Researcher: The target is a DUF11 domain-containing protein from Moraxella.

Target sequence: MTVSPPQTPQQGSSAGIWSVVNAFIVQNINGQETLTPINADTTVKSGDTLEYQGLFTNNSPERVRSMEVTLSIADGLVLVGGIHPKFPHATIDGSRFTRSPIRANIGGQVQELPLSDYKALRWTLEDIGIGGTSVVKYRARLK

Starting binder: VIDLRRLLPAASGGRRALVQIVIVPPERPGERGKQVHLSALIYDEKTKSYKLYNRNIDVDGDIDADEIRRELRSLASQ

Co-folded model of the target and the binder:
Amino acid sequence: MTVSPPQTPQQGSSAGIWSVVNAFIVQNINGQETLTPINADTTVKSGDTLEYQGLFTNNSPERVRSMEVTLSIADGLVLVGGIHPKFPHATIDGSRFTRSPIRANIGGQVQELPLSDYKALRWTLEDIGIGGTSVVKYRARLK
Amino acid sequence: VIDLRRLLPAASGGRRALVQIVIVPPERPGERGKQVHLSALIYDEKTKSYKLYNRNIDVDGDIDADEIRRELRSLASQ
């Protein structure tokens, strides 16, 4: 996995939790799945599959016991998978979060809603040690 | 409860943008401060492609949609 350097200035960074979002193009090159970092020189096109990674670093003097993070899925992207950690809470309406996979009664049968209905993912990150980094990820297709 | 659709503003200064909002709550329950990380793929007409931009915002209290819109417009004007 290739990690891009931070693109945000560190101005206004505070002690505590530092967050960075990295994005990658998921490609199949010579039968191998490759993650290509998205930076100023990268072209992203309709139909590309992207992987978003949220990195949360505990830059405080204390262990973080539990922390909830929410990542929206942009309009124009369609969630396709690659969700880690598994089974986050998710929302289809932007307000109510329920544990994924989200189910609904459709035509008298309970079925999983397609990932394309999801608008945001929410994880509870636990036990982030001093200087530790926790990672969340998902993959989405650019329409 | 935060309605993410109310926080996701329209186009950033006329440029097409794909905006992800990350909300990191305060360390202790009941505290007001939080971090909002904006991650935007902003369309560049010159290259006909999207470029990735990031910004962290420290917010005291409720997240103000107008503040988010201003920050996105600032990113899009780079």
């Amino acid at each position: 996995m290739t990690v891009s350097p931070p693109q945000t200035p560190q101005q206004g960074s505070s002690a505590g939790i530092w967050s960075v979002v990295n994005a990658f193009i998921v490609q199949n090159i010579n039968g191998q799945e490759t993650l290509t970092p998205i930076n100023a020189d990268t072209t992203v096109k309709s139909g590309d599959t992207l992987e978003y990674q949220g990195l949360f670093t505990n830059n405080s003097p204390e262990r973080v016991r539990s922390m909830e993070v929410t990542l929206s899925i942009a309009d124009g992207l369609v969630l396709v998978g690659g969700i880690h950690p598994k089974f986050p809470h998710a929302t289809i309406d932007g307000s109510r979060f329920t544990r994924s996979p989200i189910r609904a009664n459709i035509g008298g049968q309970v079925q999983e809603l397609p990932l394309s209905d999801y608008k945001a993912l929410r994880w509870t990150l636990e036990d982030i040690g001093i200087g530790g980094t926790s990672v969340v990820k998902y993959r989405a297709r650019l329409k | 409860v935060i309605d993410l659709r109310r926080l996701l503003p329209a186009a950033s200064g006329g440029r097409r943008a794909l905006v992800q909002i990350v909300i990191v709550p305060p360390e202790r329950p009941g505290e007001r401060g939080k971090q909002v990380h904006l991650s935007a793929l902003i369309y560049d007409e010159k290259t006909k492609s999207y470029k990735l931009y990031n910004r962290n915002i420290d917010v005291d209290g409720d997240i103000d949609a107008d503040e988010i819109r201003r920050e996105l417009r600032s990113l899009a004007s780079q």

Modeller: Every structure and binding effect discussed here is computed, not measured.

Researcher: What does Asn54Gln do in the binder's third strand?

Modeller: It is predicted to be neutral. Asn54 only grazes the target's Val21, while the longer glutamine rests against it and hydrogen bonds to its backbone. That brings no clear gain, so the starting binder remains the working design.

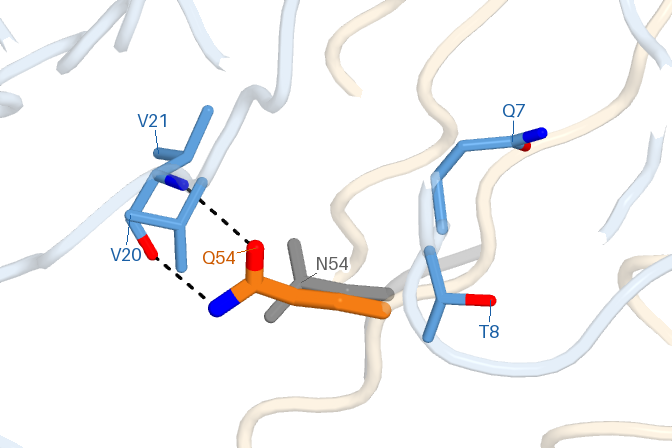
Asn54Gln near the target's Val20 and Val21, with the old side chain gray, the new one orange and target residues blue. Only one of the repeated predictions is pictured each time, with dashes for its possible hydrogen bonds; some don't hold up in repeat predictions, and the text doesn't count them.

Researcher: What about Tyr50Val with Asp58Leu, on the same strand?

Modeller: The pair is predicted to diminish binding sharply and is dropped. Tyr50 lies against the target's Val44, and Asp58 skims its Gly12 and Ser14. The variant has no reliable placement on the target, so its contacts cannot tell us which mutation is responsible.

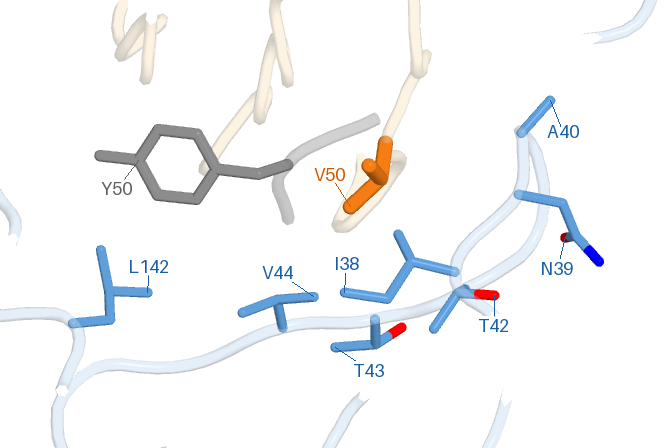
Tyr50Val with the target's Ile38, Val44 and Leu142.

Researcher: And Tyr50Ile with Lys51Leu?

Modeller: This pair greatly underperforms in silico and is discarded. Tyr50 and Lys51 originally meet the target's Val44 and Ala40, and again the variant's position is uncertain. Both pairs remove the tyrosine, suggesting that its broad ring matters, though neither isolates it.

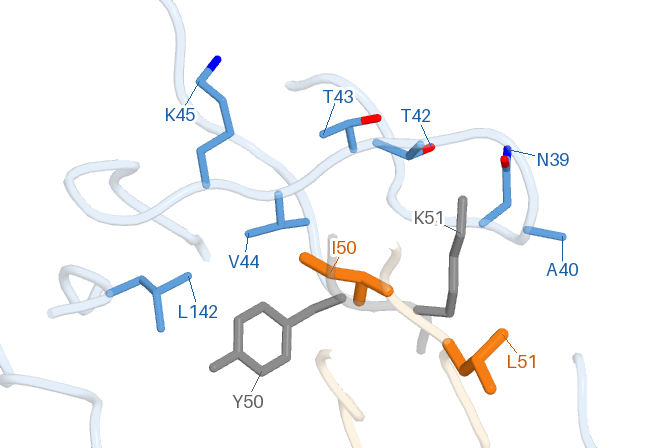
Tyr50Ile and Lys51Leu, overlaid on the earlier design's pose, near the target's Ala40 and Val44.

Researcher: What happens with Pro25Lys, in the first strand?

Modeller: It is predicted to boost binding greatly and enters the working design. Proline leans on the target's Glu68 but has no backbone NH to donate. Lysine forms a backbone hydrogen bond with Glu68, and the binder's Glu27 gains another with the target's Ser66. The benefit probably comes from longer strand pairing, as no salt bridge appears.

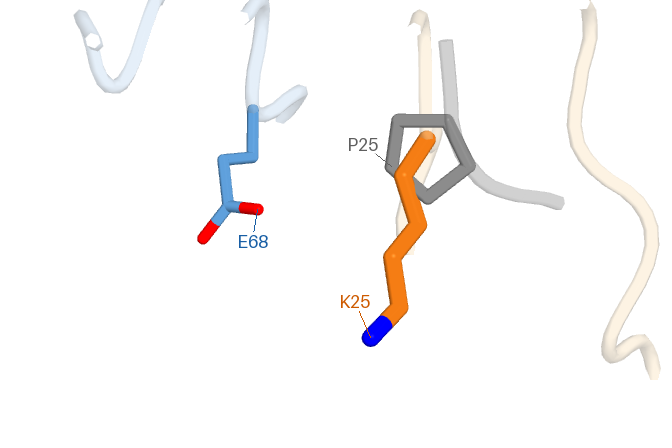
Pro25Lys beside the target's Glu68.

Researcher: How does Val22Ile fare, earlier in that strand?

Modeller: The predicted effect is neutral, so valine stays. Both side chains nestle against the target's Phe56 and Leu71, and isoleucine also reaches its Val21. This hydrophobic patch seems to accept either size.

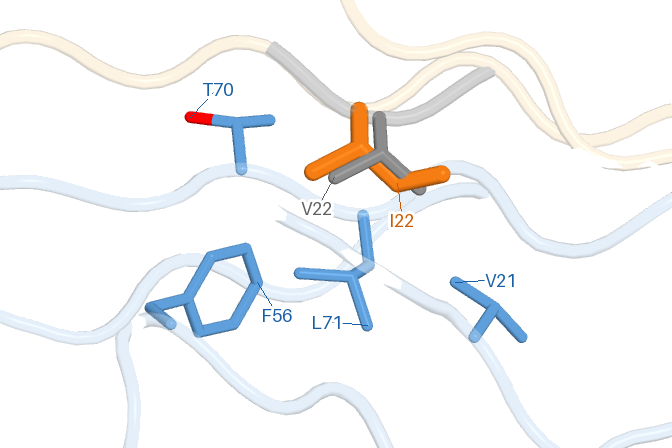
Val22Ile among the target's Val21, Phe56 and Leu71.

Researcher: And Leu8Ile, in the first helix?

Modeller: It is predicted to be neutral and is not kept. Leucine brushes the target's Ser72 and isoleucine its Asp75, so neither offers much contact.

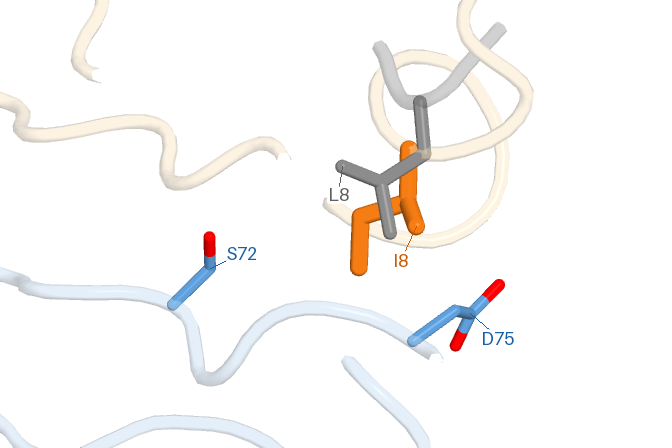
Leu8Ile near the target's Ser72 and Asp75.

Researcher: What about Val1Glu at the terminus, with Gln20Ile in the first strand?

Modeller: Together they are predicted to be neutral, leaving the working design unchanged. Val1 hardly meets the target's Ser95, whereas glutamate forms a salt bridge with its Arg122. Position 20 trades a hydrogen bond to the target's Tyr138 for packing against Tyr52, Ser72, Ile73 and Ala74. Gains and losses may cancel.

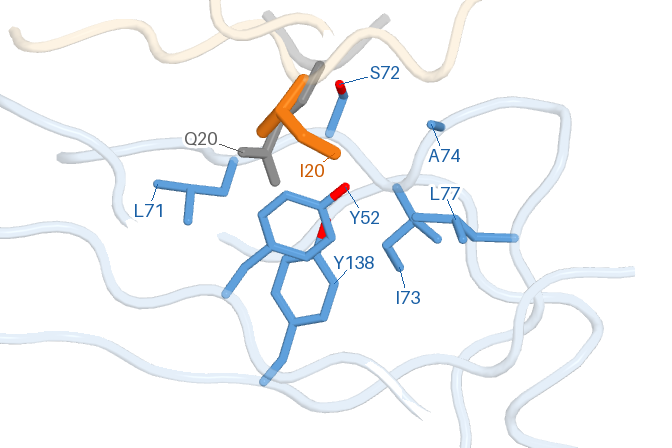
Gln20Ile among the target's Tyr52, Ala74 and Tyr138.

Researcher: Does Lys51Arg change anything?

Modeller: It is predicted to leave binding about the same, so lysine stays. Either positive side chain makes only glancing contact with the target's Ala40.

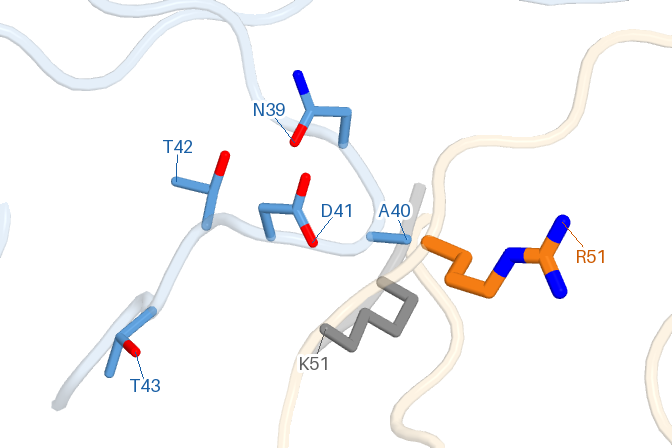
Lys51Arg near the target's Ala40 and Asp41.

Researcher: What about Ile23His in the first strand, with Gln35Leu in the second?

Modeller: The combination is predicted to be deleterious and is set aside. Histidine preserves the backbone hydrogen bond to the target's Thr70. Leucine gives up glutamine's hydrogen bonds to the target's Ser13, Ser19 and Ile17 backbone, while the binder's His37 gains one to Ser19. This round alone cannot apportion the loss.

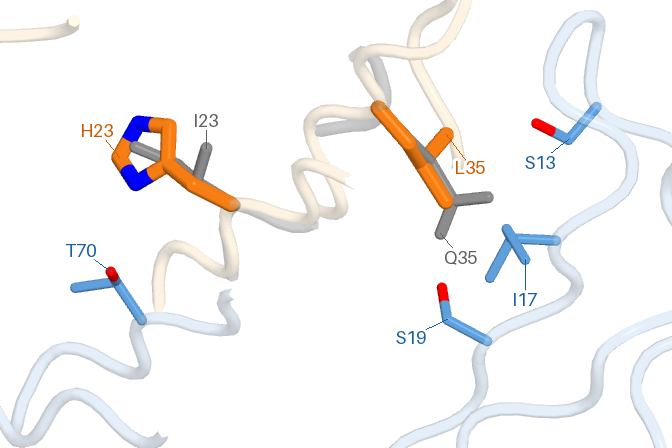
Gln35Leu and Ile23His with the target's Ser13, Ile17, Ser19 and Thr70.

Researcher: And Lys51Ala?

Modeller: That is predicted to be neutral and is not adopted. The faint contact with the target's Ala40 disappears, suggesting that this side chain contributes little.

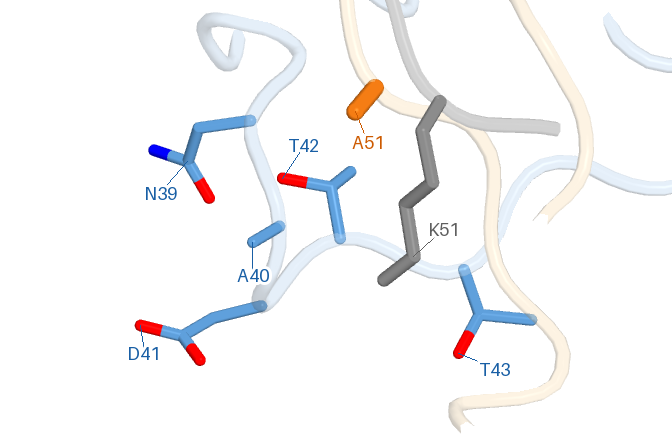
Lys51Ala near the target's Ala40 and Asp41.

Researcher: What does Gln35Leu do by itself?

Modeller: It outperforms the working design in silico and is kept. Glutamine's hydrogen bonds give way to leucine packing on the target's Ser19. The binder's His37 now hydrogen bonds to that serine and touches Val20, and its Pro26 meets the target's Ala15. Leucine may let its neighbours settle better. This also points to Ile23His as the earlier pair's liability.

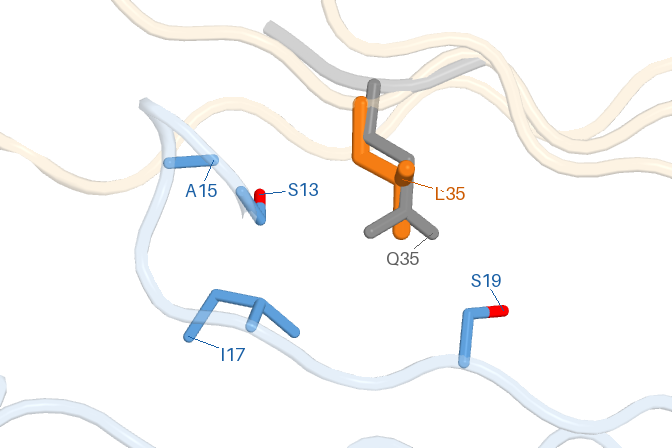
Gln35Leu with the target's Ala15, Ile17 and Ser19.

Researcher: How about Val19Ala in the first strand, with Gly33Arg in the second?

Modeller: The pair is predicted to be beneficial, and both carry forward. Position 19 has little contact with the target either way. Gly33 just brushes the target's Ala15, while arginine lies along Ser14 and Ala15 and hydrogen bonds to the Ser14 backbone. The binder's Asp58 also bonds to that backbone, though its Glu27 comes near the target's like-charged Glu68. A better hold on the Ser14 loop is a plausible explanation, but neither mutation is tested alone.

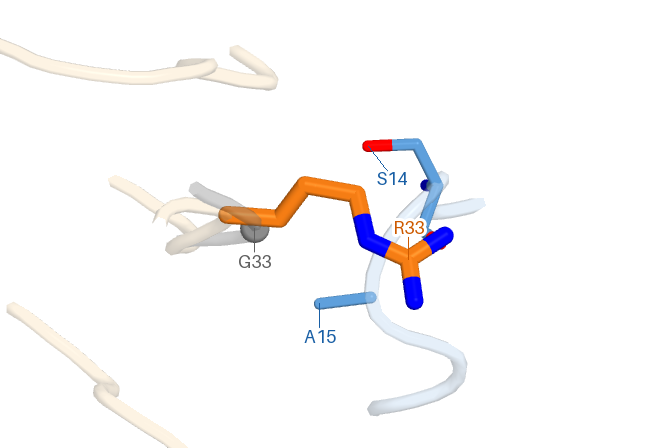
Gly33Arg beside the target's Ser14 and Ala15.

Researcher: What about Val22Ile together with Leu52Phe, in the third strand?

Modeller: They are predicted to boost binding and join the working design. Position 22 keeps its contacts with the target's Phe56 and Leu71. Leu52 scarcely reaches the target's Val21, Asn22 and Ala23, while the broader phenylalanine covers them. Val22Ile was neutral alone, so the ring is the likelier contributor, although the surrounding design has changed since then.

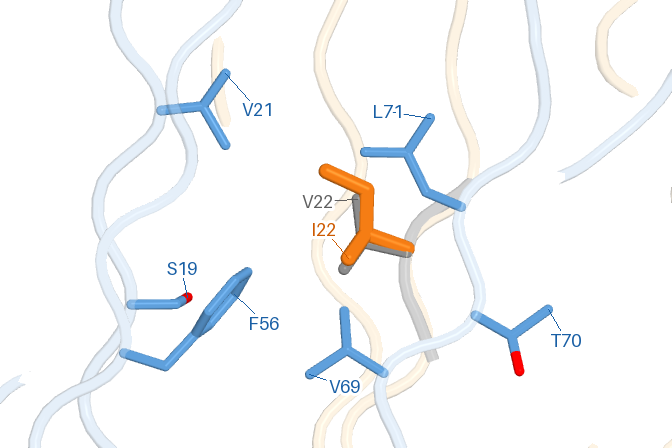
Val22Ile among the target's Val21, Phe56 and Leu71.

Researcher: And Leu4Arg, in the binder's opening loop?

Modeller: It is predicted to be strongly deleterious, so leucine stays. Leu4 tucks against the target's Thr70, Gly94 and Phe97, with a backbone hydrogen bond to Gly94. Arginine holds no lasting contact, and the binder's Arg5 loses its packing too. A long, charged side chain probably cannot replace this hydrophobic anchor.

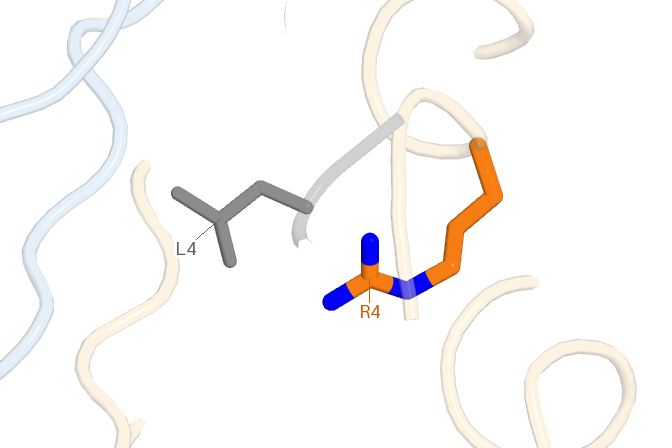
Leu4Arg, with the earlier binder overlaid on the new pose.

Researcher: What does Ile23Val do?

Modeller: It underperforms in silico and is dropped. The backbone hydrogen bond to the target's Thr70 survives, so local contacts do not explain the result. Farther away, the binder's Gly13 and Gly14 lose hydrogen bonds to the target's Asp75, and its Arg15 leaves Leu142. Isoleucine may support the binder's own fold, which would also fit the histidine result.

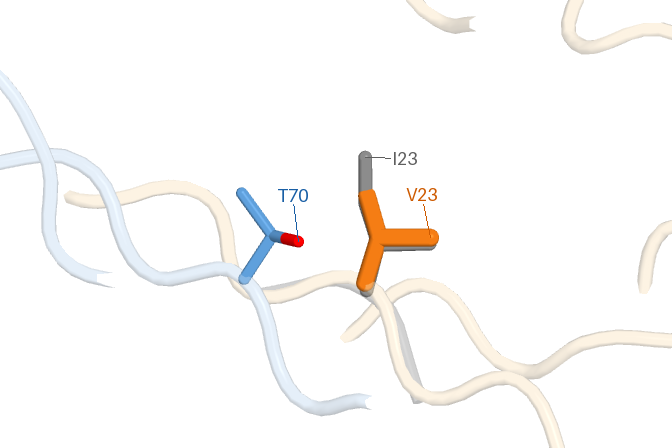
Ile23Val beside the target's Thr70.

Researcher: What about Gln20Phe with His37Ser, in the first and second strands?

Modeller: They are predicted to diminish binding substantially and are not kept. Phenylalanine contacts the target's Tyr52, Ala74 and Leu77 but lacks glutamine's hydrogen bond to Tyr138. The small serine loses histidine's hydrogen bond to the target's Ser19 and nearly all its packing along Ser19, Val20 and Val21. Losing the Tyr138 bond was tolerated in the pair containing Gln20Ile, so His37Ser or phenylalanine's bulk may be the cause.

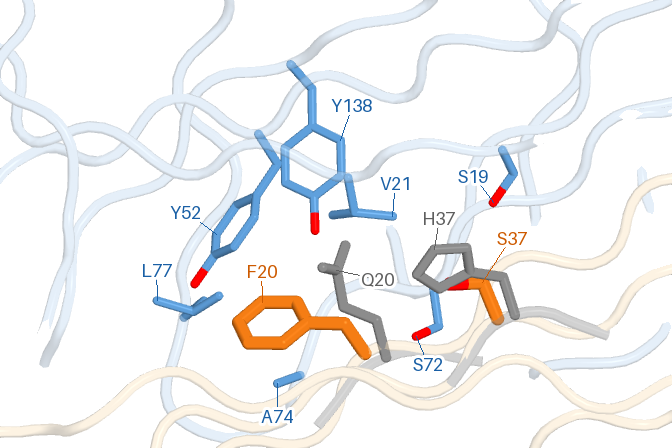
Gln20Phe and His37Ser with the target's Ser19, Val21, Tyr52 and Tyr138.

Researcher: Which design is best overall?

Modeller: The one carrying Val19Ala, Val22Ile, Pro25Lys, Gly33Arg, Gln35Leu and Leu52Phe. It far outperforms the starting binder in silico, with a confidently modelled interface.

Final binder: VIDLRRLLPAASGGRRALAQIIIVKPERPGERRKLVHLSALIYDEKTKSYKFYNRNIDVDGDIDADEIRRELRSLASQ

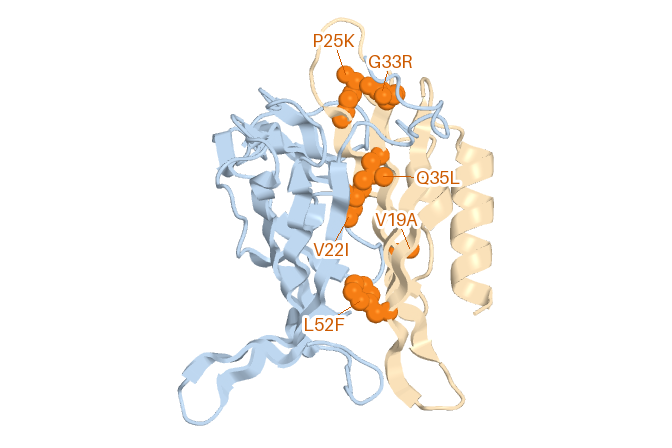
The final complex, with the target pale blue, the binder pale orange and side chains that differ from the start as orange spheres.

Researcher: What does this target want from a binder?

Modeller: The predictions favor extended backbone pairing, with binder positions 21, 23, 25 and 27 meeting the target's Ser72, Thr70, Glu68 and Ser66. Along that strand, they favor valine or isoleucine at 22, isoleucine at 23 and a backbone NH at 25.

They also favor hydrophobic side chains beside it: Leu4 against the target's Phe97, Leu35 by its Ile17 and Ser19, and probably aromatic rings at 50 and 52 against its Val44 and Val21 to Ala23. Polar His37 and Arg33 appear to suit the target's Ser19 and Ser14 loop, though that evidence comes from paired mutations. Binder position 51 looks permissive.

The changes to avoid are proline at 25, arginine at 4, valine or histidine at 23 and, less certainly, shrinking Tyr50 or His37.